# Notebook: a four-stranded minibinder against a Roadblock/LAMTOR2 domain protein

The starting design is a 64-residue minibinder whose strands carry all the positions edited below. Its target is a Roadblock/LAMTOR2 domain-containing protein from Thiopseudomonas alkaliphila, and the sequence used may be one domain of it. The model finds no settled way to dock the starting design, so none of its residues can be credited with a contact. Every structure here is modelled, and whether an edit helps or hurts binding is likewise computed, with no measurement behind it.

Target sequence: MLNYQLTKGSYIYPTPAGAYYAVTNKQKDAARNFLITLMSCNQSPELTEETLCELSGMALEDTLILLERLQSSGLVQAINEPIDVIQLSLEDALPSLLQRLSGSEKALLADENGFYLSSYGFHHESSEELAGLAAELSKLQERYVGLLTGNLNYQSCAIGVINAAGHSDIGFWPMHVGQQHFILVLSGTPQLNKNSLVELVWLLINRYGTEK

Starting design: GRIQVRRNHNVEPDEDGNERRYILEQIREYDEDGEVERQIVRVYLLDEDGNLEFVEEKTREFPR

Folding the sequences together gives this model.
């Protein structure tokens, strides 16, 4: 059985896949709204019917259908104790989070305007150039989102430099948080299946995600 | 144009492999069409005591 049951003392928490789904594009849907609302909290919410309806903004019957879809898609999980959002400021947390998200421990978080917020592992001149490249690639990603995630139904429009062995040398991963368009730049193997992604996305949503 | 200013943090290894923390102050000036016209970057090294040491300032022009 892969479905979680509503029990007292259980809490809902996103998986890394769920965190990525929440920010991978700007399109509104019930799943994305649920995940964003979940990561707007200061602590993982208790798995109760009341809390689930608050997260979804829908009636109970529709909320339970959504929860089943989220669970079966691997976007949320149940945990036995609540987890608080990281108590560090975004500025203090970013370098170590970025380090852990890259298999070569070189990563940065850029915006669409050619700035970056933080970088780990790159020389600062490289960070500047990569932020510029990320801004250029973000324009391309936005231009073709309809083809890639619409017509072709892919789960992202990330762009990367792929070597002859088919491995990523560096990848550019769009993240949409509130009105902000970030690009996560990861050298080497992307470590997007790690809890550090949940922590990063949760911090970004808490900082940028609820007011615009 | 508009002017945007942002501070960012860069952590990079030095020649001995120790981690150095830099603070970069990026200043972007935009033309009337909203395209970047000039970027000024001031680079500071953050030492162990929390003091900033100026390292360099660079200017890049973006022609149309």
């Amino acid at each position: 059985m892969l479905n979680y049951q509503l029990t007292k003392g259980s809490y809902i928490y996103p998986t890394p896949a769920g965190a990525y789904y929440a920010v991978t594009n700007k399109q509104k849907d019930a799943a994305r709204n649920f995940l964003i609302t979940l990561m707007s909290c200061n602590q993982s919410p208790e798995l109760t019917e009341e809390t689930l309806c608050e997260l979804s903004g829908m009636a109970l019957e529709d909320t339970l259908i959504l929860l089943e879809r989220l669970q079966s898609s691997g976007l949320v999980q149940a945990i036995n104790e609540p987890i608080d959002v990281i108590q560090l400021s975004l500025e203090d947390a970013l370098p170590s989070l970025l380090q852990r998200l890259s298999g070569s421990e070189k990563a940065l978080l850029a915006d669409e305007n050619g700035f970056y917020l933080s970088s780990y592992g790159f020389h600062h001149e490289s960070s500047e150039e990569l932020a510029g490249l990320a801004a250029e690639l973000s324009k391309l990603q936005e231009r073709y989102v309809g083809l890639l995630t619409g017509n072709l139904n892919y789960q992202s429009c990330a762009i990367g430099v792929i070597n002859a062995a088919g491995h990523s040398d560096i990848g550019f991963w769009p993240m949409h948080v509130g009105q902000q368009h970030f690009i996560l730049v990861l050298s080497g193997t992307p470590q997007l299946n790690k809890n550090s992604l949940v922590e990063l996305v949760w911090l970004l949503i808490n900082r940028y995600g609820t007011e615009k | 144009g508009r002017i945007q200013v942002r501070r960012n943090h860069n952590v990079e290894p030095d020649e001995d492999g120790n981690e150095r923390r830099y603070i970069l102050e990026q200043i972007r000036e935009y033309d009337e069409d909203g395209e970047v016209e000039r970027q000024i970057v001031r680079v500071y090294l953050l030492d162990e005591d929390g003091n900033l040491e100026f390292v360099e300032e660079k200017t890049r022009e973006f022609p149309r």

Each round edits the working design, which changes only when a round improves on it.

## Round 1: E12P and E56K

E12P replaces an acid in strand 1 with proline, and E56K swaps a negative charge for a positive one in strand 4. Neither glutamate has a dependable contact beforehand, because the working design has no settled pose.

With E12P and E56K, the binder is predicted to bind the target less tightly. The new pose is no more settled. Proline lacks the backbone N-H that strands use for pairing, which may contribute, but the charge reversal came with it and the two can't be separated. The starting design remains the working design.

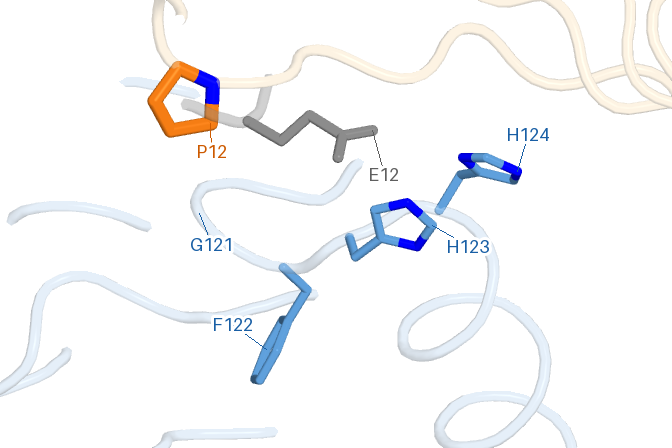
E12P in close-up, with the old side chain gray, the new one orange and target residues G121, F122, H123 and H124 blue. Only one of the repeated predictions is pictured each time, with dashes for its possible hydrogen bonds; the discussion ignores those that don't recur across predictions.

## Round 2: N8V and N10P

Both edits fall in strand 1. N8V trades a polar amide for a greasy, branched side chain, and N10P puts a proline two positions along. With the binder still undocked, neither asparagine has a contact to lose.

Upon N8V and N10P, the complex with the target is predicted to form less readily. No reliable contacts appear. Proline in a strand is again a plausible culprit, though N8V may share the blame. The working design stays as it was.

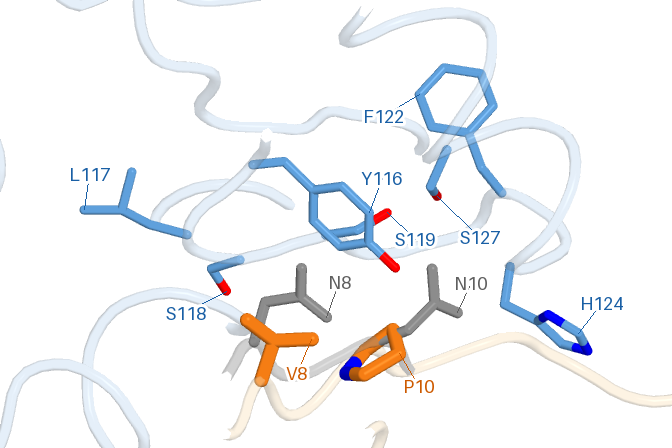
N8V and N10P in close-up, with target residues Y116, L117, S118, S119, F122, H124 and S127.

## Round 3: R28Y and Y30L

In strand 2, R28Y exchanges a long positive side chain for an aromatic one, while Y30L exchanges an aromatic ring for a smaller aliphatic group. Neither original residue has an assignable partner on the target.

Taken together, R28Y and Y30L are predicted to be binding-neutral. The pose remains unsettled, so the model offers no contacts to explain the result. The edits are not kept.

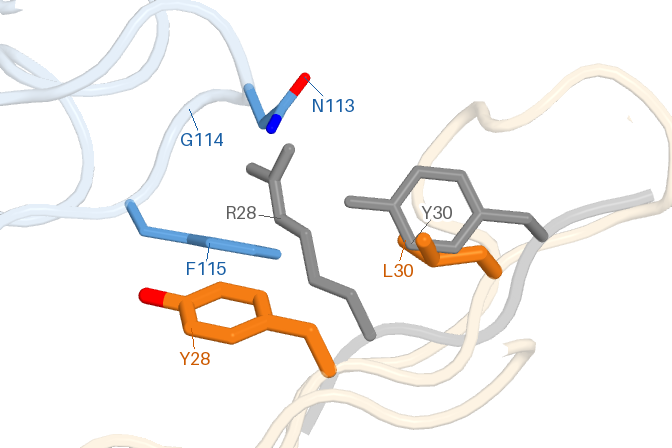
R28Y and Y30L in close-up, with target residues N113, G114 and F115.

## Round 4: Q4S

Q4S shortens a polar side chain near the start of strand 1. Q4 has no dependable contact before the edit.

Predicted effect on affinity, Q4S: none expected. S4 gains no dependable contact either. Both side chains are polar and uncharged, so the edit is mostly a loss of size. Q4 stays in the working design.

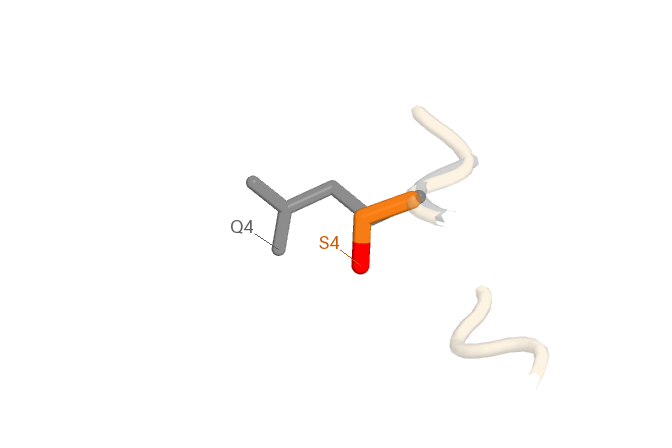
Q4S in close-up, with the old binder laid onto the new pose and no target residue close enough to be drawn.

## Round 5: L24F and Q39R

L24F enlarges a hydrophobic side chain in strand 2, and Q39R adds a positive charge in strand 3. Neither L24 nor Q39 has a known partner at this stage.

The L24F and Q39R variant behaves, in the prediction, as a binder equivalent to the working design. Extra bulk and extra charge together fail to settle the pose, and nothing in the contacts says why. Neither edit is carried forward.

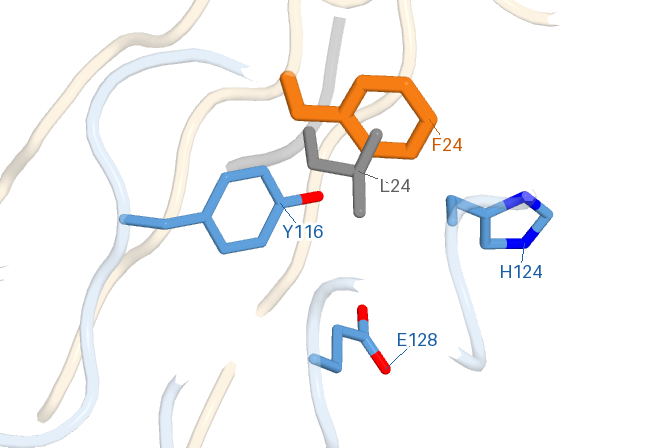
L24F in close-up, with target residues Y116, H124 and E128.

## Round 6: N8L and E12M

This round returns to strand 1 with two hydrophobic replacements: N8L removes an amide, and E12M removes a negative charge. Neither old residue is seen to hold the target.

Annotation // N8L, E12M // predicted, probably a neutral change. Greasier side chains alone do not give the strand a settled place to sit. The working design is unchanged.

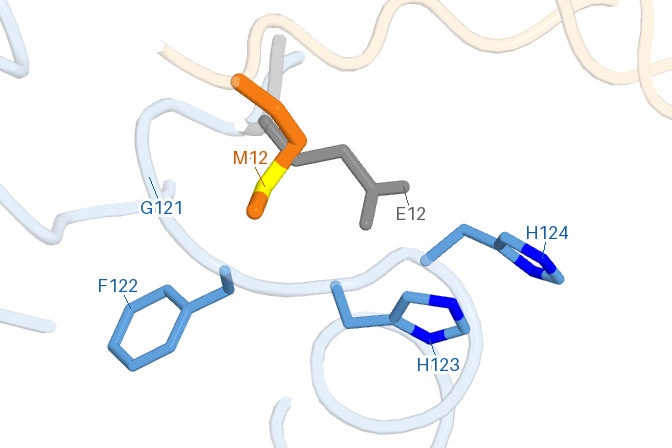
E12M in close-up, with target residues G121, F122, H123 and H124.

## Round 7: R28Y and V41Y

R28Y appears again, now with V41Y, which puts a large aromatic side chain in place of a small aliphatic one in strand 3. There are still no established contacts at either position.

With R28Y and V41Y, the binder is predicted to bind the target just as tightly. Two added aromatic rings bring no settled pose, and the result has no contact-based explanation. Both edits are dropped.

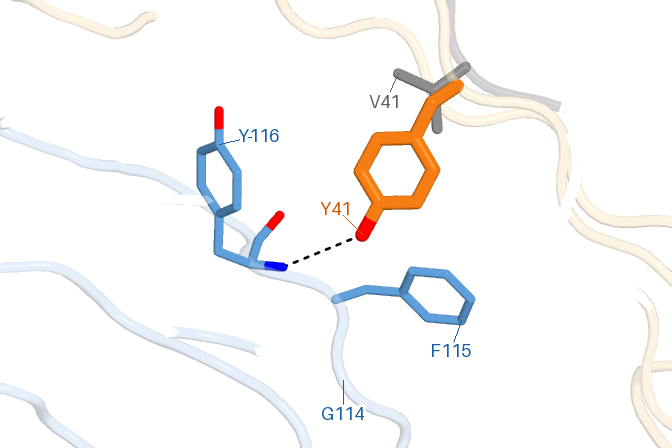
V41Y in close-up, with the old binder laid onto the new pose and target residues G114, F115 and Y116.

## Round 8: V43T and R60K

V43T makes a strand 3 side chain more polar at nearly the same size. R60K, in strand 4, keeps the positive charge. Neither original residue has a defined contact.

Upon V43T and R60K, the complex is predicted to form as readily as before. Both replacements are conservative, which fits a flat result, but the pose is too uncertain to say more. The starting design is still the working design.

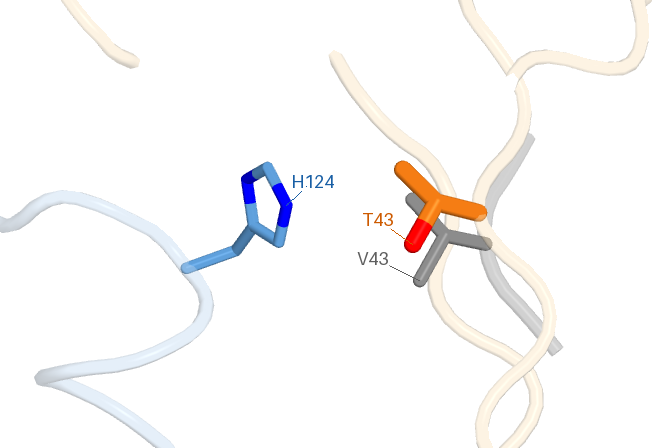
V43T in close-up, with target residue H124.

## Round 9: N10D

N10D is a small change in shape but not in charge: an amide in the middle of strand 1 becomes an acid. N10 has no dependable contact beforehand.

Taken on its own, N10D is predicted to favor binding, and by a large margin. The binder now docks in a settled pose. D10 hydrogen-bonds to the target's Y116 and to the backbone of S119, and it packs against both residues. Since the two side chains are so alike in size, the negative charge is probably what matters. N10D joins the working design.

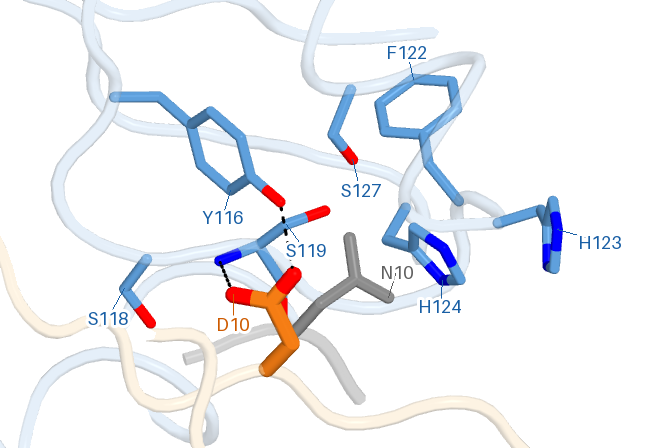
N10D in close-up, with target residues Y116, S118, S119, F122, H123, H124 and S127.

## Round 10: E12Y and L24V

In the docked pose, E12 lies against F122 and H123, with hydrogen bonds to H123 and to the backbone of H124. L24 packs on H124. E12Y replaces the acid with an aromatic ring, and L24V trims the aliphatic side chain.

Predicted effect on affinity, E12Y with L24V: beneficial. Y12 spreads over G121, F122, H123 and H124, while V24 keeps its contact with H124. The gain comes despite the loss of E12's hydrogen bonds and of D10's contacts with S119. Broad aromatic packing may repay those losses, though L24V could also contribute. Both edits enter the working design.

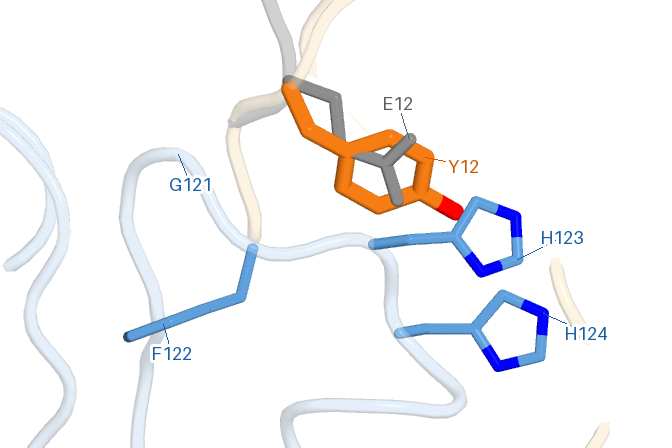
E12Y in close-up, with target residues G121, F122, H123 and H124.

## Round 11: N8M and Y12S

N8 packs on Y116 and L117 and hydrogen-bonds to the backbone of Y116. Y12 covers the G121 to H124 stretch. N8M swaps the amide for a long hydrophobic chain, and Y12S cuts the ring down to a small polar group.

The N8M and Y12S variant behaves, in the prediction, as a badly compromised binder. M8 still packs on Y116 and L117, but S12 only grazes G121 and F122. Q26 and R28 in strand 2 also lose hydrogen bonds to the target's backbone. The lost aromatic surface at position 12 is a likely cause, with N8M not ruled out. The working design keeps N8 and Y12.

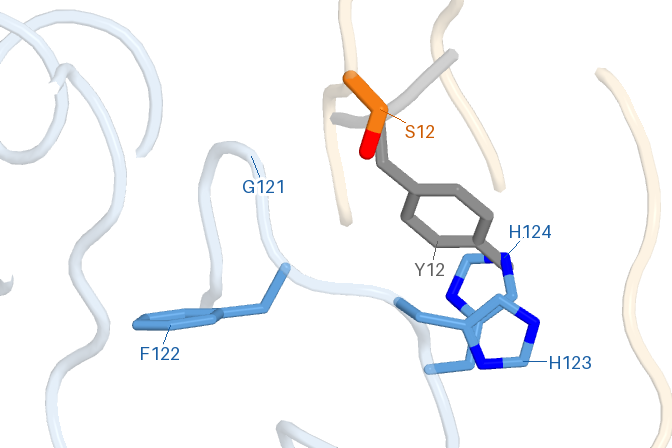
Y12S in close-up, with target residues G121, F122, H123 and H124.

## Round 12: R6Q and V41H

R6 forms a salt bridge with D111 and packs on F115 and L117. V41 packs on E128. R6Q removes a positive charge, and V41H introduces a polar aromatic ring.

Annotation // R6Q, V41H // predicted, probably a worse binder. Q6 retains only F115. H41 actually gains contacts, packing on H124 and hydrogen-bonding to E128. Losing the charge that pairs with D111 may well outweigh that gain, but the edits were not tried separately. R6 and V41 stay.

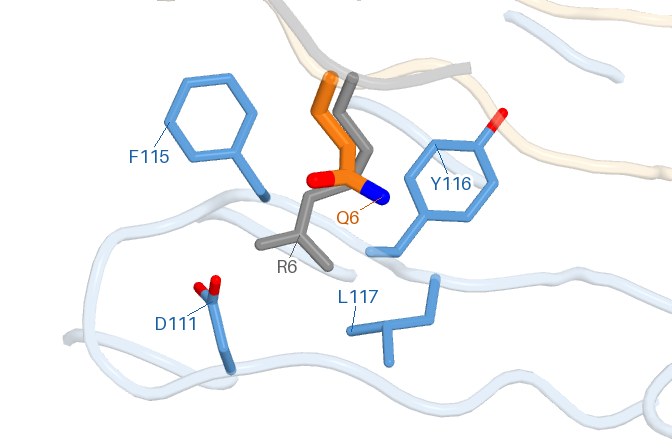
R6Q in close-up, with target residues D111, F115, Y116 and L117.

## Round 13: D10Q

D10 hydrogen-bonds to Y116 and packs on it. D10Q replaces the acid with a longer, uncharged amide.

With D10Q, the binder is predicted to bind the target far less tightly. The settled pose disappears, so Q10 has no contact to report. Like N10 in the starting design, Q10 lacks the negative charge, which supports the idea that an acid is needed here. D10 stays in the working design.

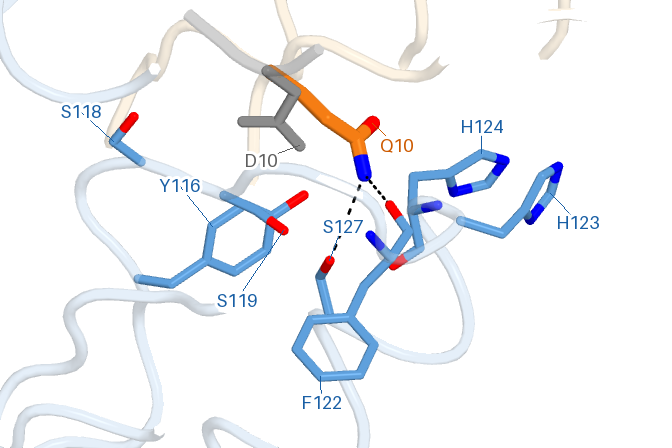
D10Q in close-up, with target residues Y116, S118, S119, F122, H123, H124 and S127.

## Round 14: N8A and L46K

N8 still packs on Y116 and L117 and hydrogen-bonds to the backbone of Y116. L46, in strand 3, has no steady contact with the target. N8A removes the amide, and L46K replaces a hydrophobic side chain with a charged one.

Upon N8A and L46K, the complex is predicted to form more readily. A8 keeps the packing on Y116 and L117 but gives up the hydrogen bond. Next to it, H9 gains backbone pairing with L117 and S119. The small alanine may let the strand settle closer, while K46 still touches nothing steadily, so its share is unknown. Both edits are carried forward.

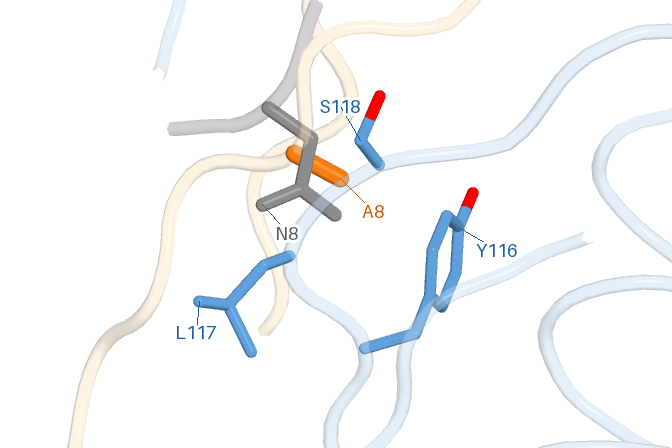
N8A in close-up, with target residues Y116, L117 and S118.

## Round 15: Q4E

Q4 now packs on F115. Q4E keeps nearly the same size and adds a negative charge.

Taken on its own, Q4E is predicted to be binding-neutral. E4 still packs on F115, which fits that result. R6 loses its salt bridge with D111 and its packing on L117 in this model, yet the prediction barely moves, and the contacts don't explain why. Q4 is retained.

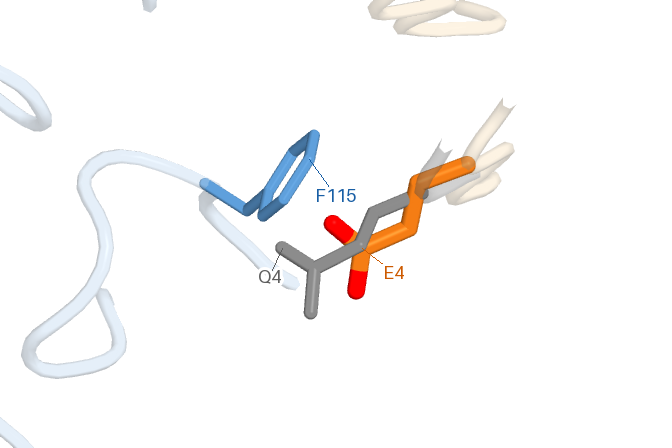
Q4E in close-up, with target residue F115.

## The final design

The best design is the one from round 14, carrying N8A, N10D, E12Y, L24V and L46K. It is predicted to bind far better than the starting design, in a confidently modelled pose.

Final design: GRIQVRRAHDVYPDEDGNERRYIVEQIREYDEDGEVERQIVRVYLKDEDGNLEFVEEKTREFPR

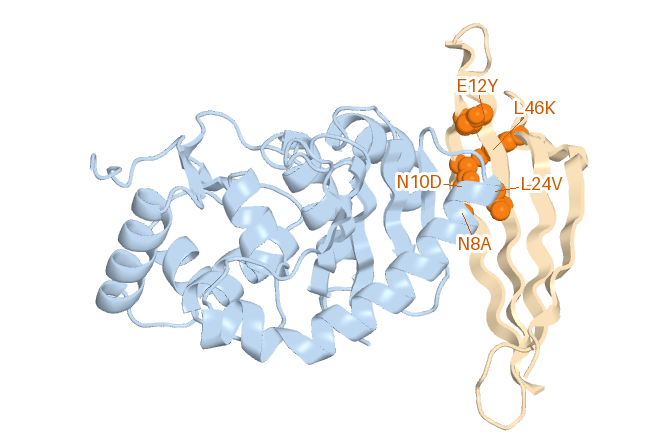
The whole final complex, with the target pale blue, the binder pale orange and the side chains that differ from the start shown as orange spheres.

## What this target wants from a binder

The predictions favor a strand laid along target residues L117 to G121. In the final model, the backbones of H9 and V11 pair with this stretch, and the side chains of strand 1 work on either side of it.

Position 10 matters most clearly. It wants an acid that can hydrogen-bond to Y116: aspartate brings a settled pose, and the uncharged amides asparagine and glutamine do not. Position 12 favors a broad aromatic side chain over G121, F122 and H123, although tyrosine and serine were each tried alongside another edit. Position 8 seems to suit a small side chain against Y116 and L117, with the same caution. At position 6, a positive charge facing D111 looks useful, but Q4E leaves the prediction level even without that salt bridge.

Strand 2 adds support through Q26 and R28, which hydrogen-bond to the backbones of Y116 and N113. In strand 4, K58 pairs with the acidic E125, and E56 hydrogen-bonds to H124 despite sitting near that same acid. Position 4 is forgiving: serine and glutamate both come out level, though serine was tried before there was a settled pose.

The predictions advise against losing the acid at position 10 and against shrinking the side chain at position 12. Proline within strand 1 is also best avoided, though it was tried only in pairs of edits. Swaps that came out neutral before the binder had a settled pose say little about what those positions would tolerate now.